A nanobody on the outer-membrane lipoprotein carrier protein of Catenovulum agarivorans: substitutions at a modelled interface

Target, outer-membrane lipoprotein carrier protein: MQFIKKIVLGAAIAVMSNVTYANELVAELQQKLQSLAGFSAQFSQKVTDSQGKVVQTTQGQVDIVQPNKFRWQTYEPNENLLVSDGQSVWFFDPFVEQVSIYNYISLVDSNPILLLLQPTSDAWQAYEIAKVADKTYRIKAKSQEQQIDFVDLAFSETDQVTAINIKDRQNQLSEYAFSAFVEKNSGDYAANFFKFAITDGIEVDDQR
Starting binder, a nanobody: EVQLVESGGGLVQAGGSLRLSCVASGIDIEDSTLAWYRQPPGNERDWVATIRGDGTRNADSVKGRFTVSRDNAKNTLYLQMNSLEPEDTATYYCWDNNNSIWGQGTLVTVSS

This is the structural model for those sequences.
Amino acid sequence: MQFIKKIVLGAAIAVMSNVTYANELVAELQQKLQSLAGFSAQFSQKVTDSQGKVVQTTQGQVDIVQPNKFRWQTYEPNENLLVSDGQSVWFFDPFVEQVSIYNYISLVDSNPILLLLQPTSDAWQAYEIAKVADKTYRIKAKSQEQQIDFVDLAFSETDQVTAINIKDRQNQLSEYAFSAFVEKNSGDYAANFFKFAITDGIEVDDQR
Amino acid sequence: EVQLVESGGGLVQAGGSLRLSCVASGIDIEDSTLAWYRQPPGNERDWVATIRGDGTRNADSVKGRFTVSRDNAKNTLYLQMNSLEPEDTATYYCWDNNNSIWGQGTLVTVSS
């Protein structure tokens, strides 16, 4: 009688402990992301293929205001612009003078990096969170059908984003390093900063 | 081993033209994002032009005067420079964005 009661109690405690760990890590990361109402930063990016060869480097600037607003400018030599007003996402390629337009919601399910701009979204339920270092979180899709295997998100001692590393299912690694971090809010930007102005000569590919 | 070798620099009078070449080895330039940069004396290296696929982009300061192109059969990147001005005086560098490799540079001097 006494051994059976001890076993049952121990099993119940173990089940509760697993749920607590999962909720604590997700909640911890969501809280860190929510405390970053917005920021601007410079970034550098390096893409390495499955054989360890560097296949791309870029530099640029990112501006983010939660929820879902961003301007991601890649500088020369390989220019592009990705901008979101929270409803639409514009991808502008100046080399072909074309803008592609997407619904934000249509992109979130397949792009875990966009999830970082929606810290309270139910879409987090599709991902597992692990702490792979003191200030580094791994966001891994539960489904193997996603093109992105995992995202690693690193923070400084002052909870500024310092790195984002993205591993896809083809074993390409995209490494972003951030610098010149400045905290921002929506009031710091002009009203149309997070929109794309379509001008004459730009071809429009509206995918919405 | 990736190498980029620039040539075609020299002394030219204002209003003149030059064509710079960048011969690549160890890569296939057809699959590359390639750029020209220039470093004026005593200054930082400035972007000039990029070619990617069939598309090109130029810095505003050279738009309409400089044309970037390539010959895939010769594995060579070109910069055609027309209507040269004294402020175009610089060492010109070829850049392979894919491998993060610079060439040695070629000096262009534009006299008044």

The target belongs to the family of periplasmic carriers that ferry lipoproteins towards the bacterial outer membrane. The modelled site combines strand residues V55, Q56, T57, Q59 and D93 with loop residues V54, E76, P77, N78, E79, P94, F95 and V96. It therefore offers greasy surface (the valines, P77, F95), acidic side chains (E76, E79, D93) and an exposed strand backbone.

In the starting binder, numbered sequentially along the chain, T33 and A35 of CDR1 packed on target N78 and P77, and framework W47 on E76 and P77. In CDR2, T50 hydrogen-bonded to the backbone of P77, R52 paired with D93, and R57 paired with E79. In CDR3, N97, N98 and S100 hydrogen-bonded along V55 and T57. Every structure and outcome here was computed by a prediction model, and none has been tested by experiment. Each variant was built on the current lead and replaced it only if predicted to bind better.

1. The first variant combined T50V, R52L and W95F. T50 hydrogen-bonded to the backbone of target P77 and packed on P77 and F95. R52 formed a salt bridge with D93, hydrogen-bonded to N78 and packed on N78 and F95, while W95 only grazed T57 and P77. Our model estimated that the three substitutions together diminished binding, so the lead stayed as it was. The model could not place this complex reliably, so its new contacts are unknown. One plausible factor is that leucine has no charge to pair with D93.

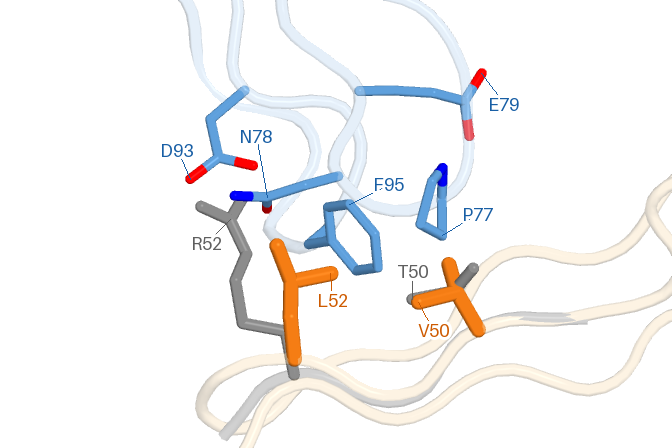
R52L and T50V laid onto the earlier pose, with the old side chains in gray, the new ones in orange and target residues P77, N78, E79, D93 and F95 in blue. The close-ups each come from a single predicted structure, whose polar contacts are dashed; only those that persist from model to model count as bonds in the text.

2. The next variant carried T33V, G55Y and N98V. T33 packed on target N78, G55 made only slight contact with F95, and N98 hydrogen-bonded to the backbone of V55. With these substitutions, interaction with the target was predicted to be favoured, and the variant became the current lead. V33 still packed on N78, Y55 now packed on F95 and V96, and V98 exchanged its hydrogen bond for packing on V55. R57 also packed on E79. The gain probably owes something to the extra nonpolar surface set against F95, V96 and V55, though the three substitutions were not separated.

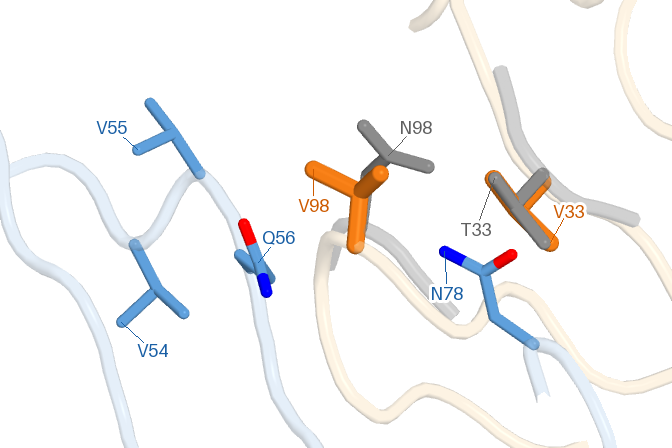
N98V and T33V beside target residues V54, V55, Q56 and N78.

3. A35S, W95Y and V98A were then introduced together. A35 packed on target P77, W95 lay at the edge of P77, and V98 packed on V55. Applied to the current lead, the trio was predicted to disfavor binding strongly, and it was discarded. No trustworthy placement emerged to show what the new side chains did. Alanine is smaller than valine and would cover less of V55, which may be part of the loss.

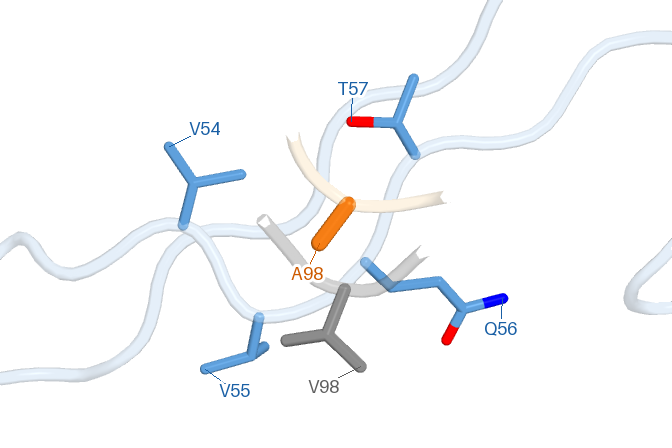
V98A beside target residues V54, V55, Q56 and T57.

4. This variant joined R52Q, Y55D and T56S, all in CDR2. R52 held its salt bridge with target D93, its hydrogen bond to N78 and its packing on F95; Y55 packed on F95 and V96; T56 only skimmed F95. The model expected the variant to show much weaker binding than the current lead, which was kept. Again the complex could not be placed with confidence. Aspartate lacks the aromatic ring that tyrosine set against F95, a likely contributor alongside the lost charge at position 52.

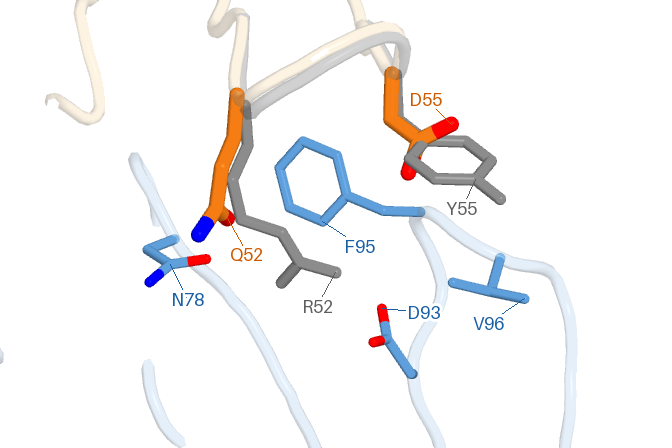
R52Q and Y55D laid onto the earlier pose, near target residues N78, D93, F95 and V96.

5. R52K and Y55W were gentler changes at two of the same positions, one keeping a positive charge and the other an aromatic ring. The residues replaced were those that met D93, N78 and F95 (R52) and F95 and V96 (Y55). For this variant, the predicted binding affinity declined, and the lead was unchanged. W55 packed on the same two residues as before. K52 kept the hydrogen bond to N78 and packed on N78 and F95, but the salt bridge with D93 was gone. That missing ion pair is the clearest difference, although the pair of substitutions was not split.

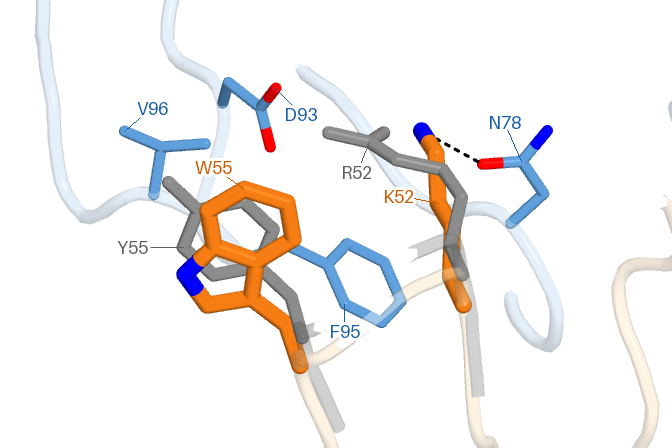
R52K and Y55W beside target residues N78, D93, F95 and V96.

6. L34M, G53D and N58A fell at positions that had no steady contact with the target, one in CDR1 and two in CDR2. Entry, binder against the target: a predicted improvement on the current lead, so all three substitutions were carried forward. None of the new side chains reached the target either. The contacts therefore do not explain the gain; an effect on the shape or stability of the loops is possible but was not shown.

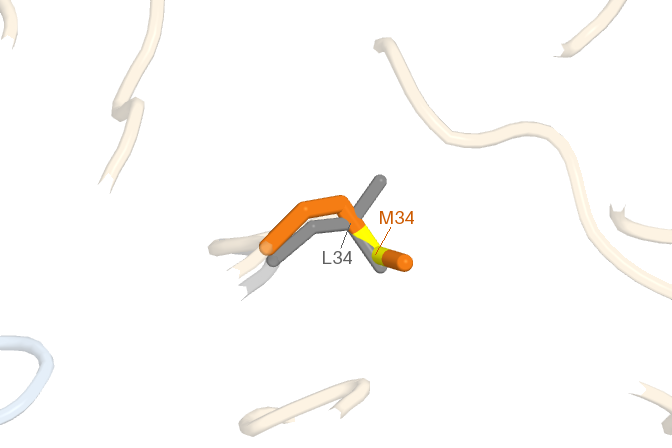
L34M, with no target residue close enough to be drawn.

7. A35S, T50R and R52G came next. A35 packed on target P77; T50 bonded to the backbone of P77 and packed on P77 and F95; R52 served D93, N78 and F95. Our model estimated that this combination greatly diminished binding, and the lead was retained. The complex had no dependable placement. Glycine has no side chain with which to replace any of the contacts of R52, which probably accounts for some of the damage.

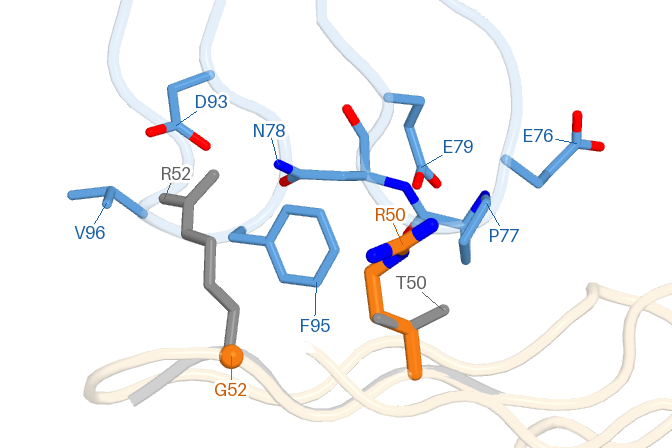
T50R and R52G laid onto the earlier pose, among target residues E76, P77, N78, E79, D93, F95 and V96.

8. Here E30S was paired with S100R. E30 had no steady contact with the target, whereas S100 hydrogen-bonded to T57. Under this variant, interaction with the target was predicted to be essentially unaffected, and neither substitution was kept. R100 packed on T57 in place of the hydrogen bond, and V98 now also packed on V54. The added packing may have roughly offset the lost bond.

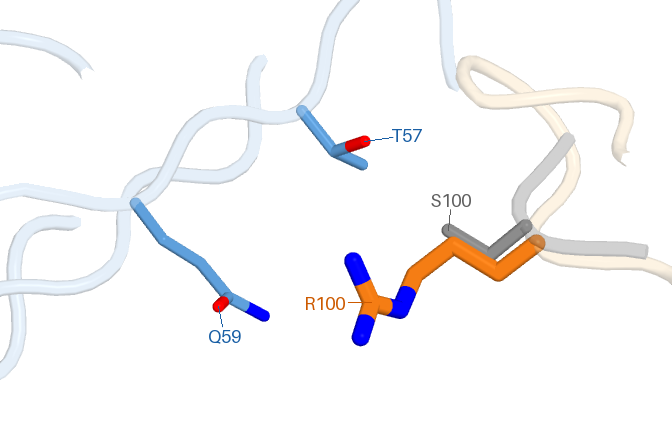
S100R beside target residues T57 and Q59.

9. R52S, R57Y and N97Y changed three contact residues at once. R52 paired with target D93; R57 paired with E79 and packed on E79, P94 and F95; N97 bonded to T57 through both its backbone and its side chain, and packed on P77. Applied to the current lead, the set was predicted to disfavor binding by a large margin, and it was dropped. No reliable placement was obtained. Two positive charges facing acidic residues had been removed, which is a sufficient reason to expect harm.

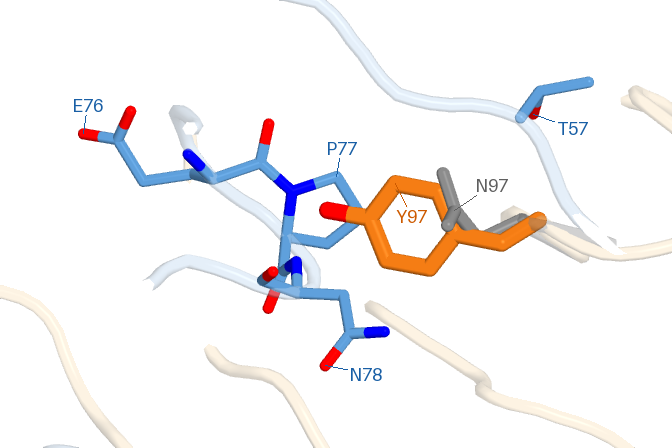
N97Y laid onto the earlier pose, near target residues T57, E76, P77 and N78.

10. A35F, R52Y and R57D followed. A35 packed on target P77, R52 paired with D93, and R57 paired with E79. This variant was expected to bind far more weakly than the current lead, which stood. With no confident placement, the contacts cannot be compared. Aspartate at 57 would set a negative charge near the negative E79, a probable source of repulsion.

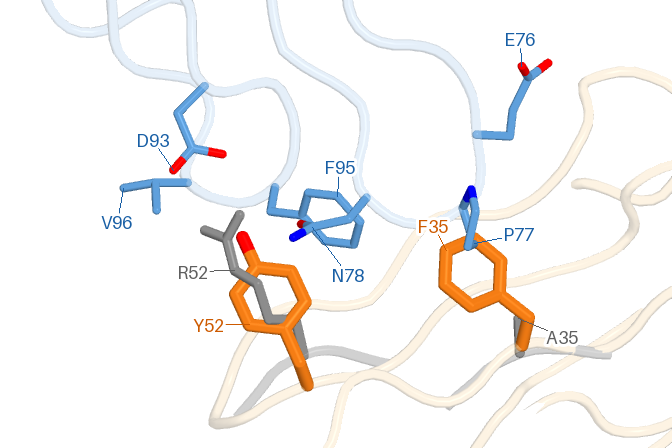
R52Y and A35F laid onto the earlier pose, near target residues E76, P77, N78, D93, F95 and V96.

11. Y55S and R57E altered two neighbours around F95. Y55 packed on F95 and V96, while R57 packed on E79, P94 and F95 and formed the salt bridge with E79. For this variant, the predicted affinity declined steeply, and the lead was kept. The model again gave no placement worth reading. Glutamate, like aspartate, reverses the charge facing E79, which probably hurt, though the loss of the tyrosine ring cannot be separated from it.

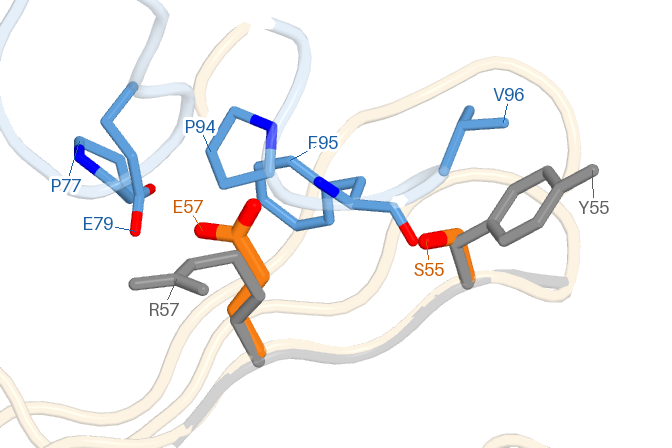
R57E and Y55S laid onto the earlier pose, near target residues P77, E79, P94, F95 and V96.

12. S32D was combined with S100R, the latter seen before alongside E30S. S32 had no steady contact with the target, and S100 hydrogen-bonded to T57. Entry, binder against the target: a predicted improvement on the current lead, and both substitutions were carried forward. R100 packed on T57 and V98 reached V54 as well as V55, as in the earlier pairing, while R52 lost its hydrogen bond to N78 but kept its salt bridge. D32 touched nothing on the target, so the contacts do not show why this pairing did better than the earlier one.

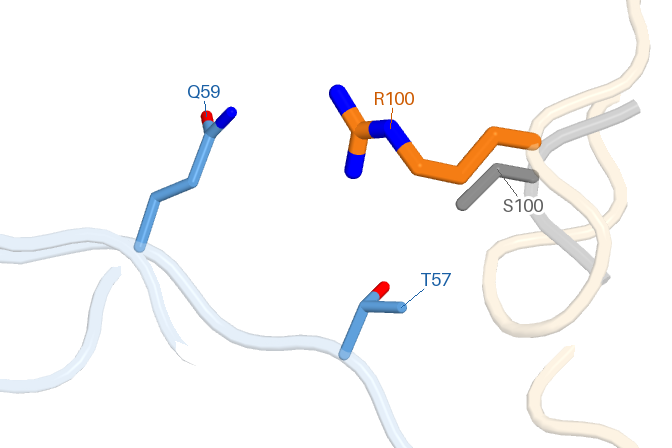
S100R beside target residues T57 and Q59, in the variant that also carries S32D.

13. Y55Q, R57F and W95T were tried on the new lead. Y55 packed on target F95 and V96, R57 held E79 and packed on P94 and F95, and W95 lightly touched P77. Our model estimated that the trio severely diminished binding, so it was set aside. The complex could not be placed reliably. Phenylalanine is bulky enough to pack but has no charge to offer E79, which is one likely weakness.

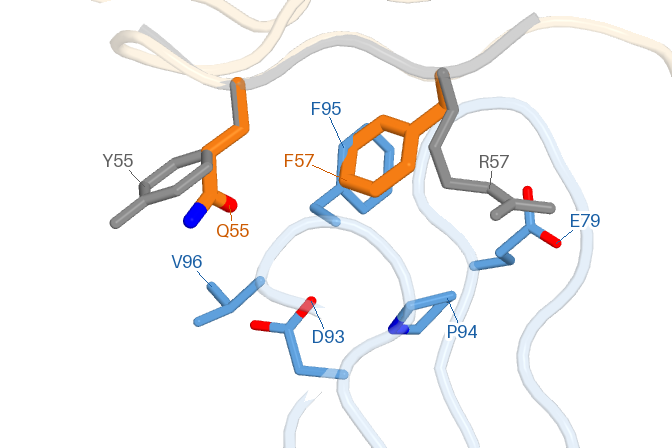
R57F and Y55Q laid onto the earlier pose, near target residues E79, D93, P94, F95 and V96.

14. Y55H and T56A left much of CDR2 intact. Y55 packed on target F95 and V96, and T56 lay at the fringe of F95. With these substitutions, interaction with the target was predicted to be disfavoured, and the lead did not change. H55 still packed on F95 and V96, A56 stayed at the fringe, and R52 even regained its hydrogen bond to N78. The listed contacts do not explain the loss.

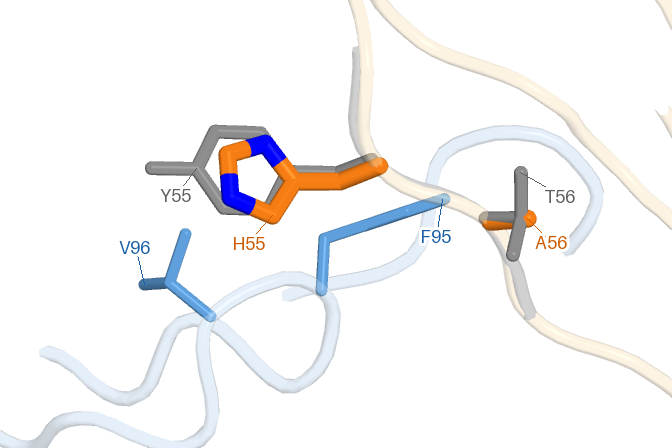
Y55H and T56A beside target residues F95 and V96.

15. A58Y and N97D were combined. A58 had no steady contact with the target; N97 bonded to T57 through backbone and side chain and packed on P77. Applied to the current lead, the pair was predicted to disfavor binding, and it was not kept. D97 retained the backbone bond and the packing but lost the side-chain bond to the backbone of T57. V98 no longer packed on V54, R52 regained its bond to N78, and Y58 touched nothing. The missing side-chain bond is a reasonable, unproven explanation.

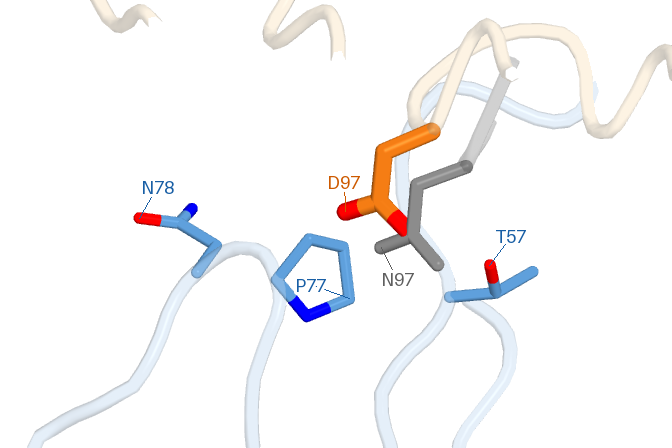
N97D beside target residues T57, P77 and N78.

16. The last variant held T56W and N97S. T56 skimmed target F95, and N97 made the same two bonds to T57 and packing on P77. It was expected to show far weaker binding than the current lead, which remained in place. S97 lost both bonds and the packing, keeping only faint contact with Q56 and T57, and V98 again left V54. W56 gained no firm contact. Serine is shorter than asparagine, which may be why it could not hold the strand.

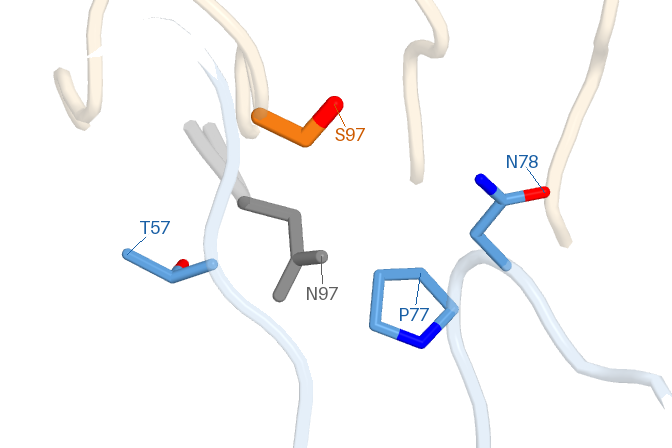
N97S beside target residues T57, P77 and N78.

The best design overall was therefore the lead set by the S32D and S100R variant. It differs from the starting binder by S32D, T33V, L34M, G53D, G55Y, N58A, N98V and S100R, and is predicted to bind far more strongly, with moderate confidence in the modelled interface.

Final binder: EVQLVESGGGLVQAGGSLRLSCVASGIDIEDDVMAWYRQPPGNERDWVATIRDDYTRAADSVKGRFTVSRDNAKNTLYLQMNSLEPEDTATYYCWDNVNRIWGQGTLVTVSS

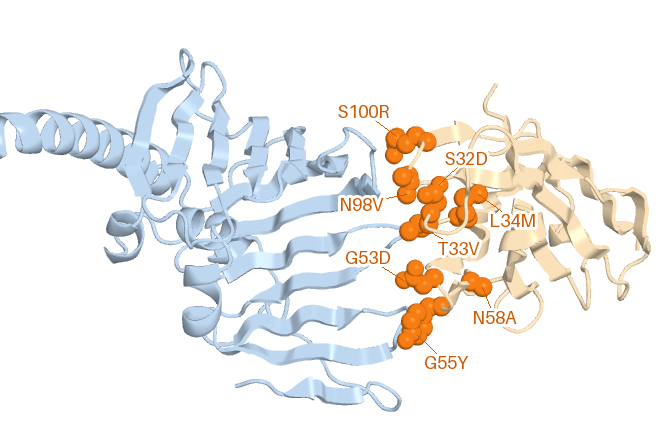
The whole final complex, with the target in pale blue, the binder in pale orange and the side chains that differ from the start as orange spheres.

What does this target want from a binder? The predictions favor arginine at 52 and 57, facing the acidic D93 and E79. Every replacement tried there scored worse, including lysine at 52, and acidic residues at 57 are best avoided. At 55 they favor tyrosine against F95 and V96; smaller, polar or acidic side chains did worse, and so did tryptophan and histidine. At 97 they favor asparagine, which bonds to T57 by backbone and side chain; tyrosine, aspartate and serine all lost ground. Threonine at 50 and the small alanine at 35 suit P77 better than anything tried in their place. Valine at 98 suits the V54 and V55 patch, and arginine at 100 is tolerated or better. W47 also packs on the site but was never varied. Because every variant changed at least two residues, these are preferences supported by patterns, not effects proven position by position. The gains linked to residues away from the target are a reminder that contacts alone do not explain every prediction.